Q: The target is a Sel1 repeat family protein from Zarconia navalis LEGE 11467.

Target sequence: MSSILTTAQTAYDNGNYDRALQLLLPLAEAGHAEAQCLVGSIYHLGLGSIEPNEPEAEKWYTFASDRGHGLASNNLAALIGSSDRERAKALCQLAIAQGFRHAPNSF

Starting nanobody, numbered sequentially: QVQLQESGGGLVQPGGSLRLSCTASESNSDIFEMGWYRQISGKERELVARIFLIRGRTDYSDSVKGRFTITRDNTKNTVYLQMNSLKRGDTAVYYCNAFDQPGYVIYDIWGQGTQVTVSS

The two are predicted to dock like this:
Amino acid sequence: MSSILTTAQTAYDNGNYDRALQLLLPLAEAGHAEAQCLVGSIYHLGLGSIEPNEPEAEKWYTFASDRGHGLASNNLAALIGSSDRERAKALCQLAIAQGFRHAPNSF
Amino acid sequence: QVQLQESGGGLVQPGGSLRLSCTASESNSDIFEMGWYRQISGKERELVARIFLIRGRTDYSDSVKGRFTITRDNTKNTVYLQMNSLKRGDTAVYYCNAFDQPGYVIYDIWGQGTQVTVSS
């Protein structure tokens, strides 16, 4: 795990979301699934100075999910569950297959 | 796990008003969004109104704008839906919805639903 990713996660955990996003975006663009998942969460929740942006959240979660990131698959399921229930159910199953160990979303 | 308690549904005449409430069961949860969806018989669930709790942005479906208002009680994990000028087409089961983020995991939480019936 890069030291930049660790620094970004620390910023995220401390509520410094704008700093976290600045650090995460280059990593996410380079294909780091963990960074992609966190960027997705910033847009999903509307953290820091970022307004909620579901299309952007879906994009980043999808990139991470396609790279096998189970948490991103779970969070994508939560994002789309109200509009695409069957895909959300499939994403919950995918998250489990990808090593997601928490209680999954149910639809 | 967060659970949602809904109340306030019932039978009302066209043009009448109802107020729905929804309380999340855990006061120390990290809920970042709450809202109301409805399911009209024979149709898919649709957004009615939602509020993003961090900064208070609200979204409404076009069919309810100007008639319905979502608000929150900052001292409780509670949201209200004030429903004015009710129409027969508002008859539906209304579901409270919340998104909770314990740690990095986002949960999509739903209530059991409350019936609103607007008789003509």
């Amino acid at each position: 795990m890069s030291s930049i990713l660790t620094t970004a996660q620390t910023a995220y955990d401390n509520g410094n979301y704008d700093r976290a996003l600045q650090l995460l975006l280059p990593l996410a663009e380079a294909g780091h699934a963990e960074a992609q998942c966190l960027v997705g969460s910033i847009y999903h929740l509307g953290l820091g100075s970022i307004e909620p942006n579901e299309p952007e959240a879906e994009k980043w979660y999808t990139f991470a999910s396609d790279r096998g990131h189970g948490l991103a698959s779970n969070n994508l399921a939560a994002l789309i569950g109200s509009s695409d229930r069957e895909r959300a159910k499939a994403l919950c199953q995918l998250a489990i297959a990808q090593g997601f160990r928490h209680a999954p979303n149910s639809f | 796990q967060v659970q949602l308690q809904e109340s306030g549904g019932g039978l009302v005449q066209p043009g009448g008003s109802l107020r729905l409430s929804c309380t999340a069961s855990e006061s120390n949860s990290d809920i970042f969004e709450m809202g109301w969806y409805r399911q009209i018989s024979g149709k898919e669930r649709e957004l009615v109104a939602r509020i993003f709790l961090i900064r208070g942005r609200t979204d409404y479906s076009d069919s309810v704008k100007g008639r319905f208002t979502i608000t929150r009680d900052n001292t409780k994990n509670t949201v209200y839906l004030q429903m004015n000028s009710l129409k027969r087409g508002d008859t539906a089961v209304y579901y409270c919805n919340a998104f909770d983020q314990p740690g990095y995991v986002i949960y999509d939480i739903w209530g059991q639903g409350t019936q609103v019936t607007v008789s003509s």

A: Every structure and every verdict on binding here comes from prediction, not measurement.

Q: What does R55→K, in the binder's CDR2, do in the first round?

A: Predicted affinity increases, and this becomes the running best. Arginine forms a salt bridge with target E51 and a hydrogen bond to the backbone of G48. Lysine gives up the bridge but bonds to the target backbone at G46, G48 and I50, suggesting that its compact charged tip suits this loop. Binder I54 also gains contact with target L45.

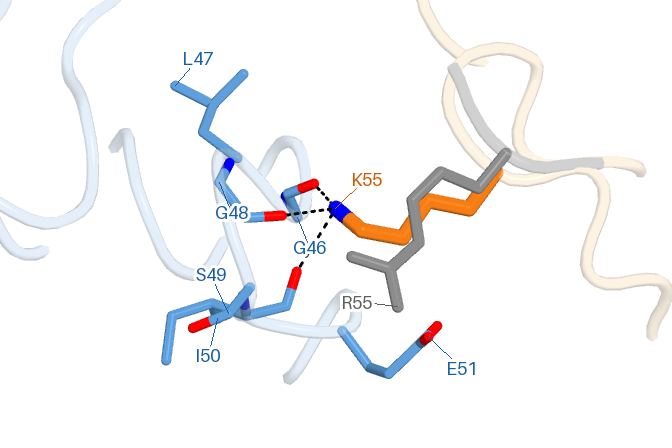
R55→K beside target G46, G48, I50 and E51, with the old side chain gray, the new one orange and target residues blue. These views use one predicted model apiece and draw its polar contacts as dashes; the description keeps to bonds found in a majority of the models.

Q: What about F32→Y in CDR1, with F99→L and D108→N in CDR3?

A: The combination is predicted to be neutral and is not kept. Position 32 trades target H44 for L47, and position 99 loses target A78, while N108 adds a hydrogen bond to that alanine's backbone. Gains and losses may cancel.

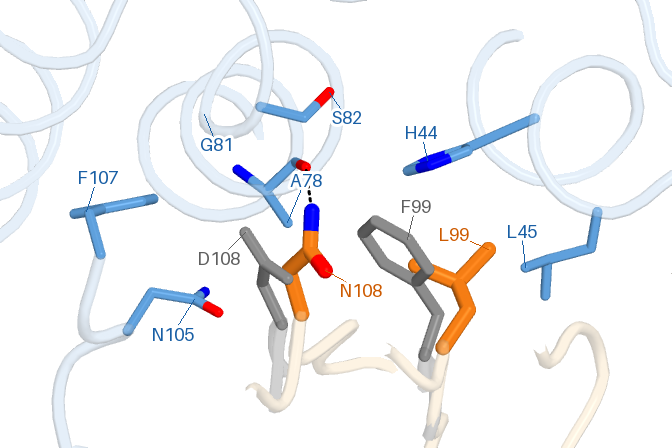
D108→N and F99→L with target H44, L45, A78 and N105.

Q: And D108→N with F52→Y in CDR2 and Y104→R in CDR3?

A: The modelled interface improves, and all three join the running best. Y104 lies against target Y12 and hydrogen-bonds to D13, whereas arginine forms salt bridges with both D13 and E34, a natural match for this acidic patch. Y52 keeps contact with target P52 and adds a hydrogen bond to E54. N108 gains bonds to target S82 and the A78 backbone. The credit cannot be assigned to any one change.

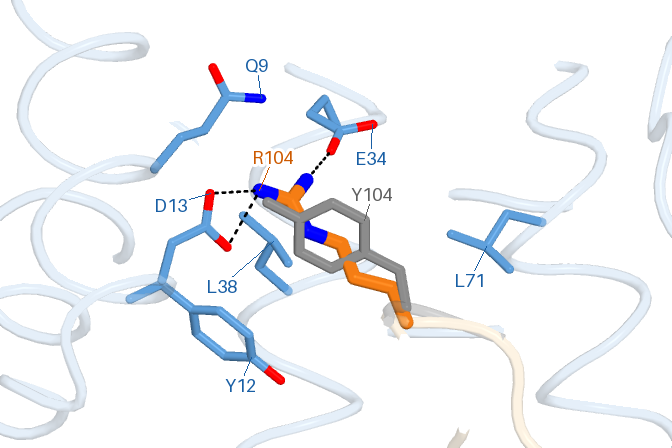
Y104→R with target Y12, D13, E34 and L38.

Q: How does F32→Y fare alone on that design?

A: Predicted affinity decreases, so phenylalanine stays. The ring moves from target H44 and L45 to L45 and L47, while binder Y52 loses its bond to target E54 and binder I54 loses target L45. Accommodating the hydroxyl may unsettle CDR2.

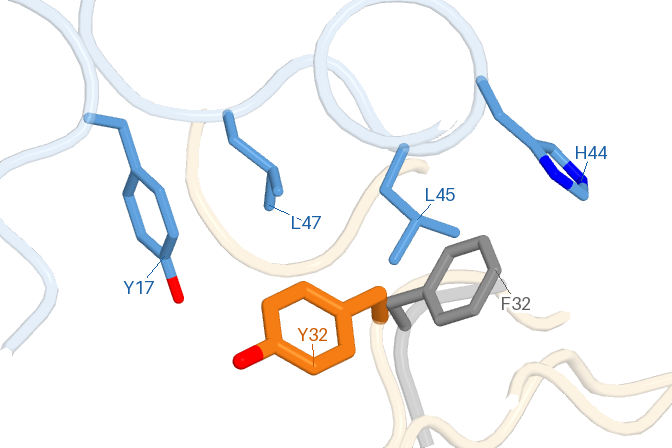
F32→Y with target H44, L45 and L47.

Q: What happens with F99→L, Q101→L and V105→T, all in CDR3?

A: By the model, this design is far less likely to bind, and it is dropped. Position 99 leaves target A78 for H44 and L45, position 101 stays against target L45, and position 105 loses target H102. Binder F32, Y52 and I54 each lose a contact too, so the cost may be spread across the loops.

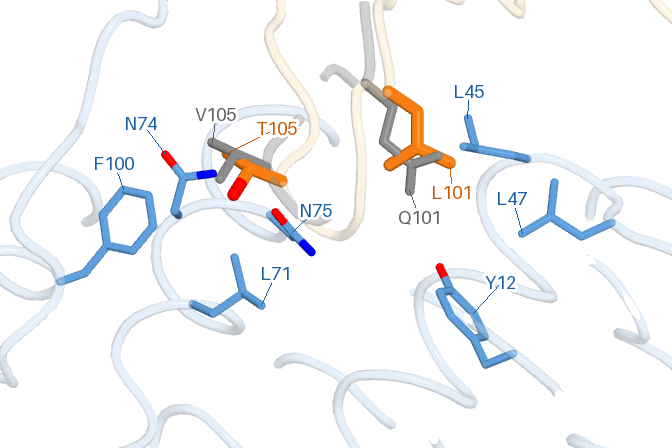
V105→T and Q101→L with target L45, L71 and F100.

Q: What if the binder's CDR3 takes Y107→F?

A: That is predicted to be deleterious, and tyrosine stays. The tyrosine hydrogen-bonds to the backbone of target A103 and rests against A103 and N105. Phenylalanine loses the bond and only grazes both residues, suggesting that the hydroxyl holds the ring in place.

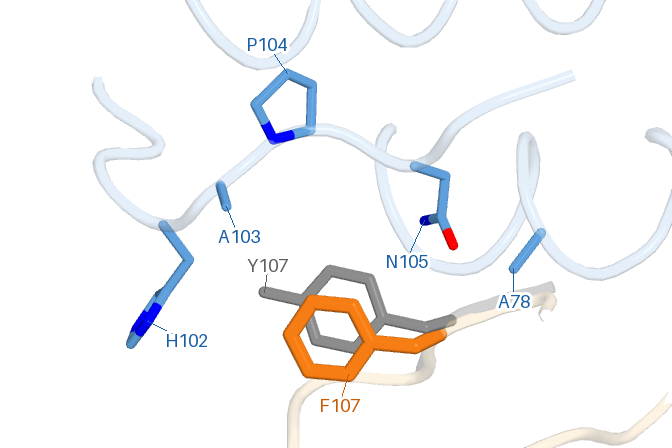
Binder Y107→F with target A103 and N105.

Q: And V105→T by itself?

A: Predicted affinity is about the same, so the running best stands. Valine touches target L71, F100 and H102, while the similarly sized but polar threonine retains only F100. The contacts do not explain why that loss is tolerated.

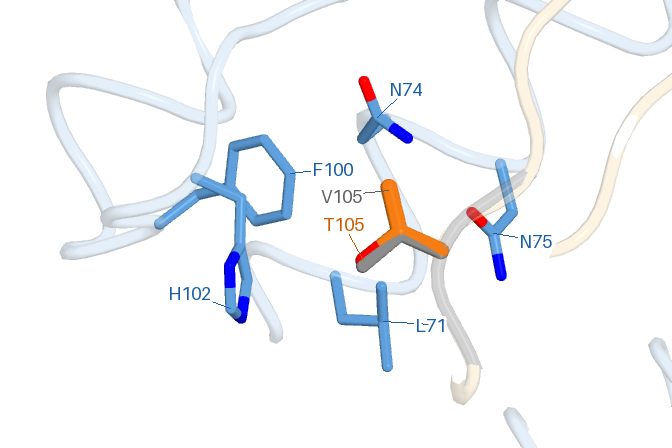
V105→T with target L71, F100 and H102.

Q: The next round combines F32→Y and E33→I in CDR1 with G56→D in CDR2. What follows?

A: The modelled interface is no better or worse, and none is kept. Isoleucine removes a negative charge near target E54 and touches L45. Y32 hydrogen-bonds to target Y17, and position 56 has no lasting contact either way. Relief of repulsion might offset the cost of tyrosine, but that is not isolated.

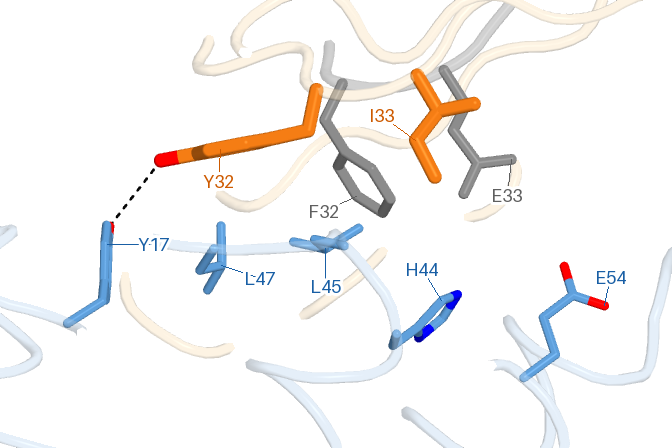
F32→Y and E33→I with target Y17, L45 and E54.

Q: What about K55→E and R57→P in CDR2, with N108→Q?

A: Predicted affinity decreases sharply, and the set is discarded. The model cannot place this binder reliably, so its new contacts are unknown. All three original residues bond to the target backbone, R57 at target P52. Reversing a charge, introducing proline and lengthening an amide could each disrupt those bonds.

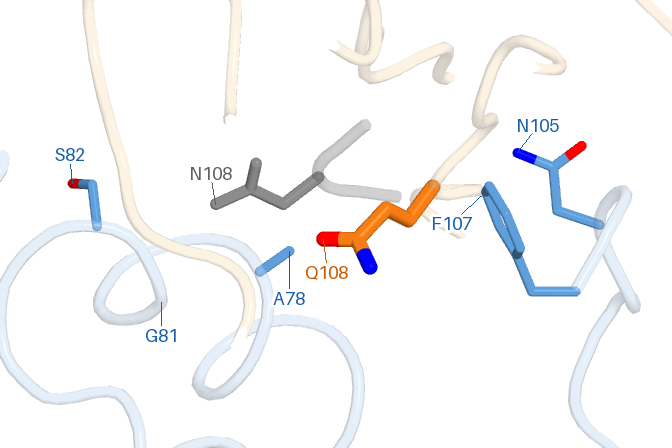
N108→Q with target A78, S82, N105 and F107.

Q: What does I106→V do in CDR3?

A: It is predicted to be neutral, and isoleucine remains. The shorter valine loses target H44 but still touches N75 and A78, and its backbone still bonds to target N74, N75 and N105. Those bonds may matter more than the extra carbon.

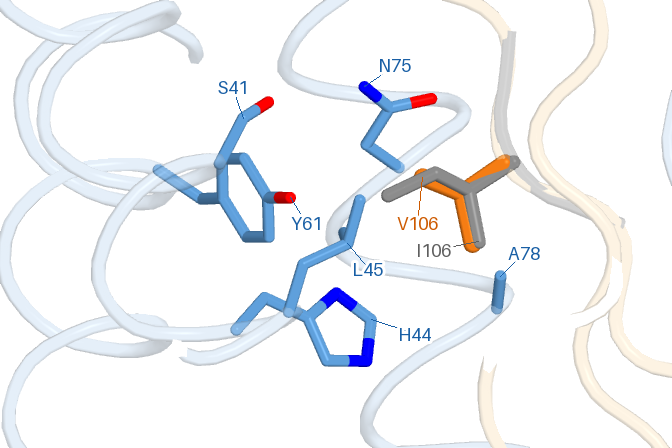
I106→V with target H44, N75 and A78.

Q: How about I54→Y, Q101→L and Y107→L together?

A: The modelled interface deteriorates greatly, so these are left behind. Position 54 loses target L45, although L101 touches both L45 and L47. L107 loses the bond to target A103 and most of its packing. That echoes Y107→F, though the other changes may contribute.

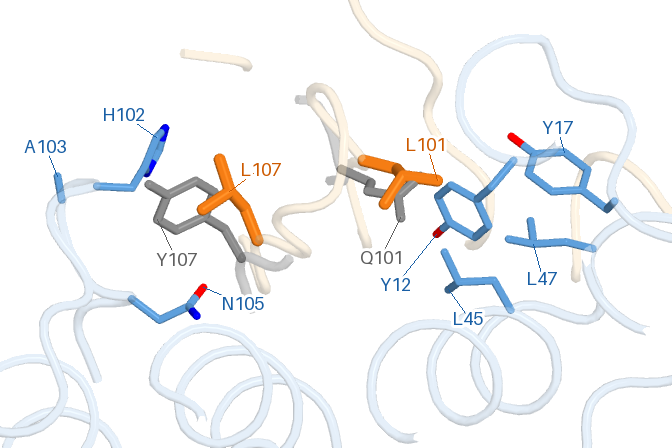
Y107→L and Q101→L with target L45, L47, A103 and N105.

Q: And I54→Y on its own?

A: The design is about as likely to bind, by the model, and I54 stays. Tyrosine keeps the contact with target L45 and extends to L47. There appears to be room for a ring, and this change alone does not account for the previous round.

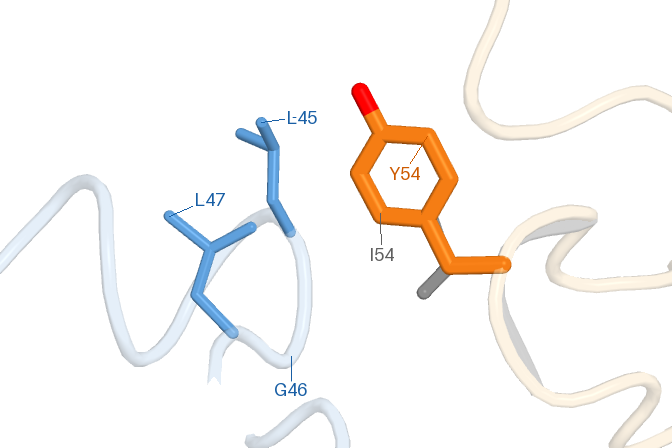
I54→Y with target L45, G46 and L47.

Q: What comes of F32→Y, Y52→V and R104→I?

A: They are predicted to be strongly deleterious together and are not adopted. Isoleucine touches target L38 and L71 but cannot form arginine's salt bridges with D13 and E34. Valine loses tyrosine's contacts with target P52 and E54. The binder shifts position, and new salt bridges elsewhere apparently fail to compensate.

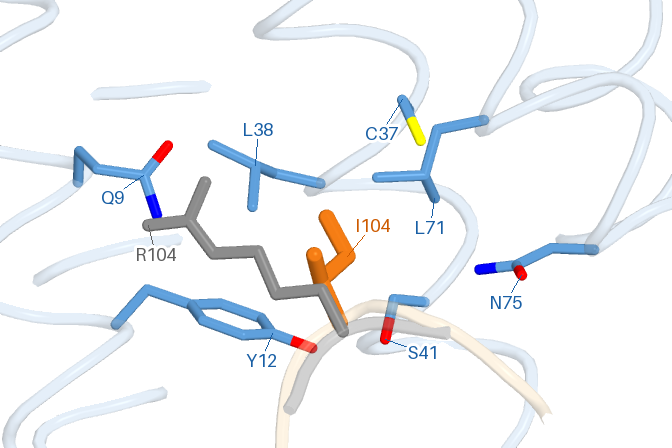
R104→I with target Y12, L38, L71 and N75.

Q: What if V105→T and I106→V come with N108→D?

A: Predicted affinity decreases steeply, leaving the running best unchanged. Position 108 loses its hydrogen bonds to target A78, S82 and N105. Position 106 loses its bond to target N105, position 105 loses target H102, and binder Y107 loses its bond to target A103. The first two changes are neutral singly, so the cause may be the aspartate or the accumulation of neighbouring changes.

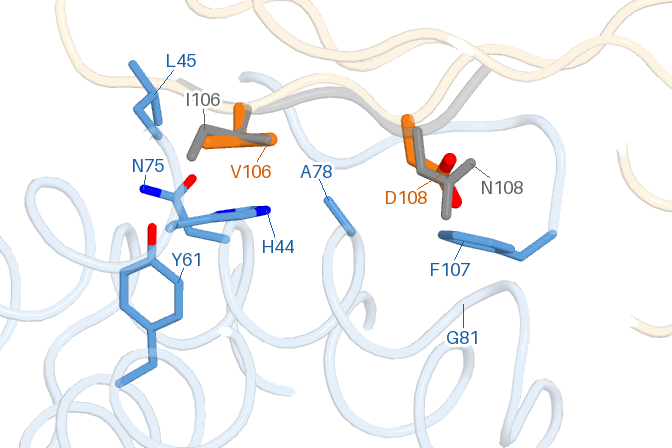
I106→V and N108→D with target H44, N75, A78 and F107.

Q: And F32→L and V105→A, with R50→G in CDR2?

A: The model makes binding much less likely, and none carries forward. Leucine keeps target L45 but loses H44, and alanine retains only target F100. R50 only brushes target E54, though glycine there might loosen CDR2. All three side chains shrink, and their effects cannot be separated.

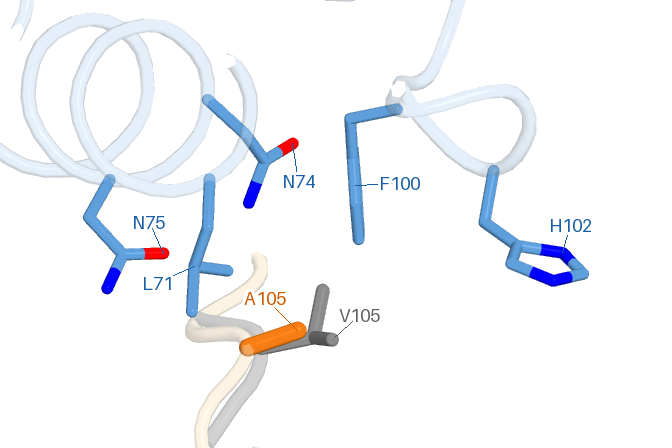
V105→A with target L71, F100 and H102.

Q: What about F32→R, I106→Q and Y107→Q?

A: The modelled interface deteriorates severely, and the set is rejected. No dependable arrangement emerges, so there are no new contacts to read. Plausibly, flexible polar side chains are poor replacements for those lying against target H44, L45, A78 and A103.

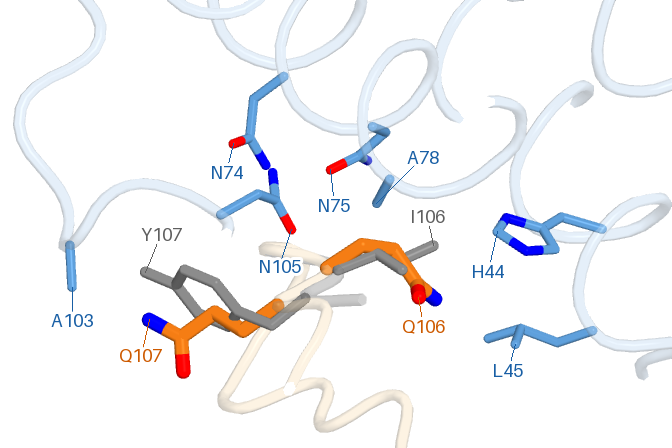
I106→Q and Y107→Q with target H44, A78, A103 and N105.

Q: Which design is best overall?

A: It is the one carrying F52→Y, R55→K, Y104→R and D108→N. Its predicted affinity is far above that of the start, and its interface is modelled with confidence.

Final sequence: QVQLQESGGGLVQPGGSLRLSCTASESNSDIFEMGWYRQISGKERELVARIYLIKGRTDYSDSVKGRFTITRDNTKNTVYLQMNSLKRGDTAVYYCNAFDQPGRVIYNIWGQGTQVTVSS

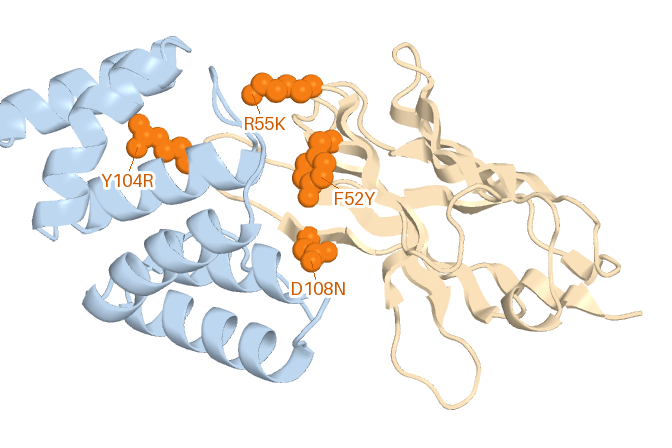
The whole final complex, with the target pale blue, the binder pale orange and side chains that differ from the start as orange spheres.

Q: What does this target want from a binder?

A: The predictions favor a CDR3 whose backbone bonds to target N74, N75 and N105. Along it, they favor arginine at 104 facing target D13 and E34, branched side chains at 105 and 106, tyrosine at 107 reaching the backbone of target A103, and asparagine at 108 beside target A78 and S82. Elsewhere, they favor lysine at 55 for the target's G46 to I50 loop, tyrosine at 52 for target P52 and E54, and phenylalanine at 32 against target H44 and L45. Support for binder Y52, R104 and N108 comes only from combined changes.

Threonine at 105, valine at 106 and tyrosine at 54 are each tolerated singly. The predictions argue against removing the hydroxyl at 107 or adding one alone at 32, and against combinations that shrink several contact residues, make the packing positions polar, or strip away salt bridges and backbone hydrogen bonds.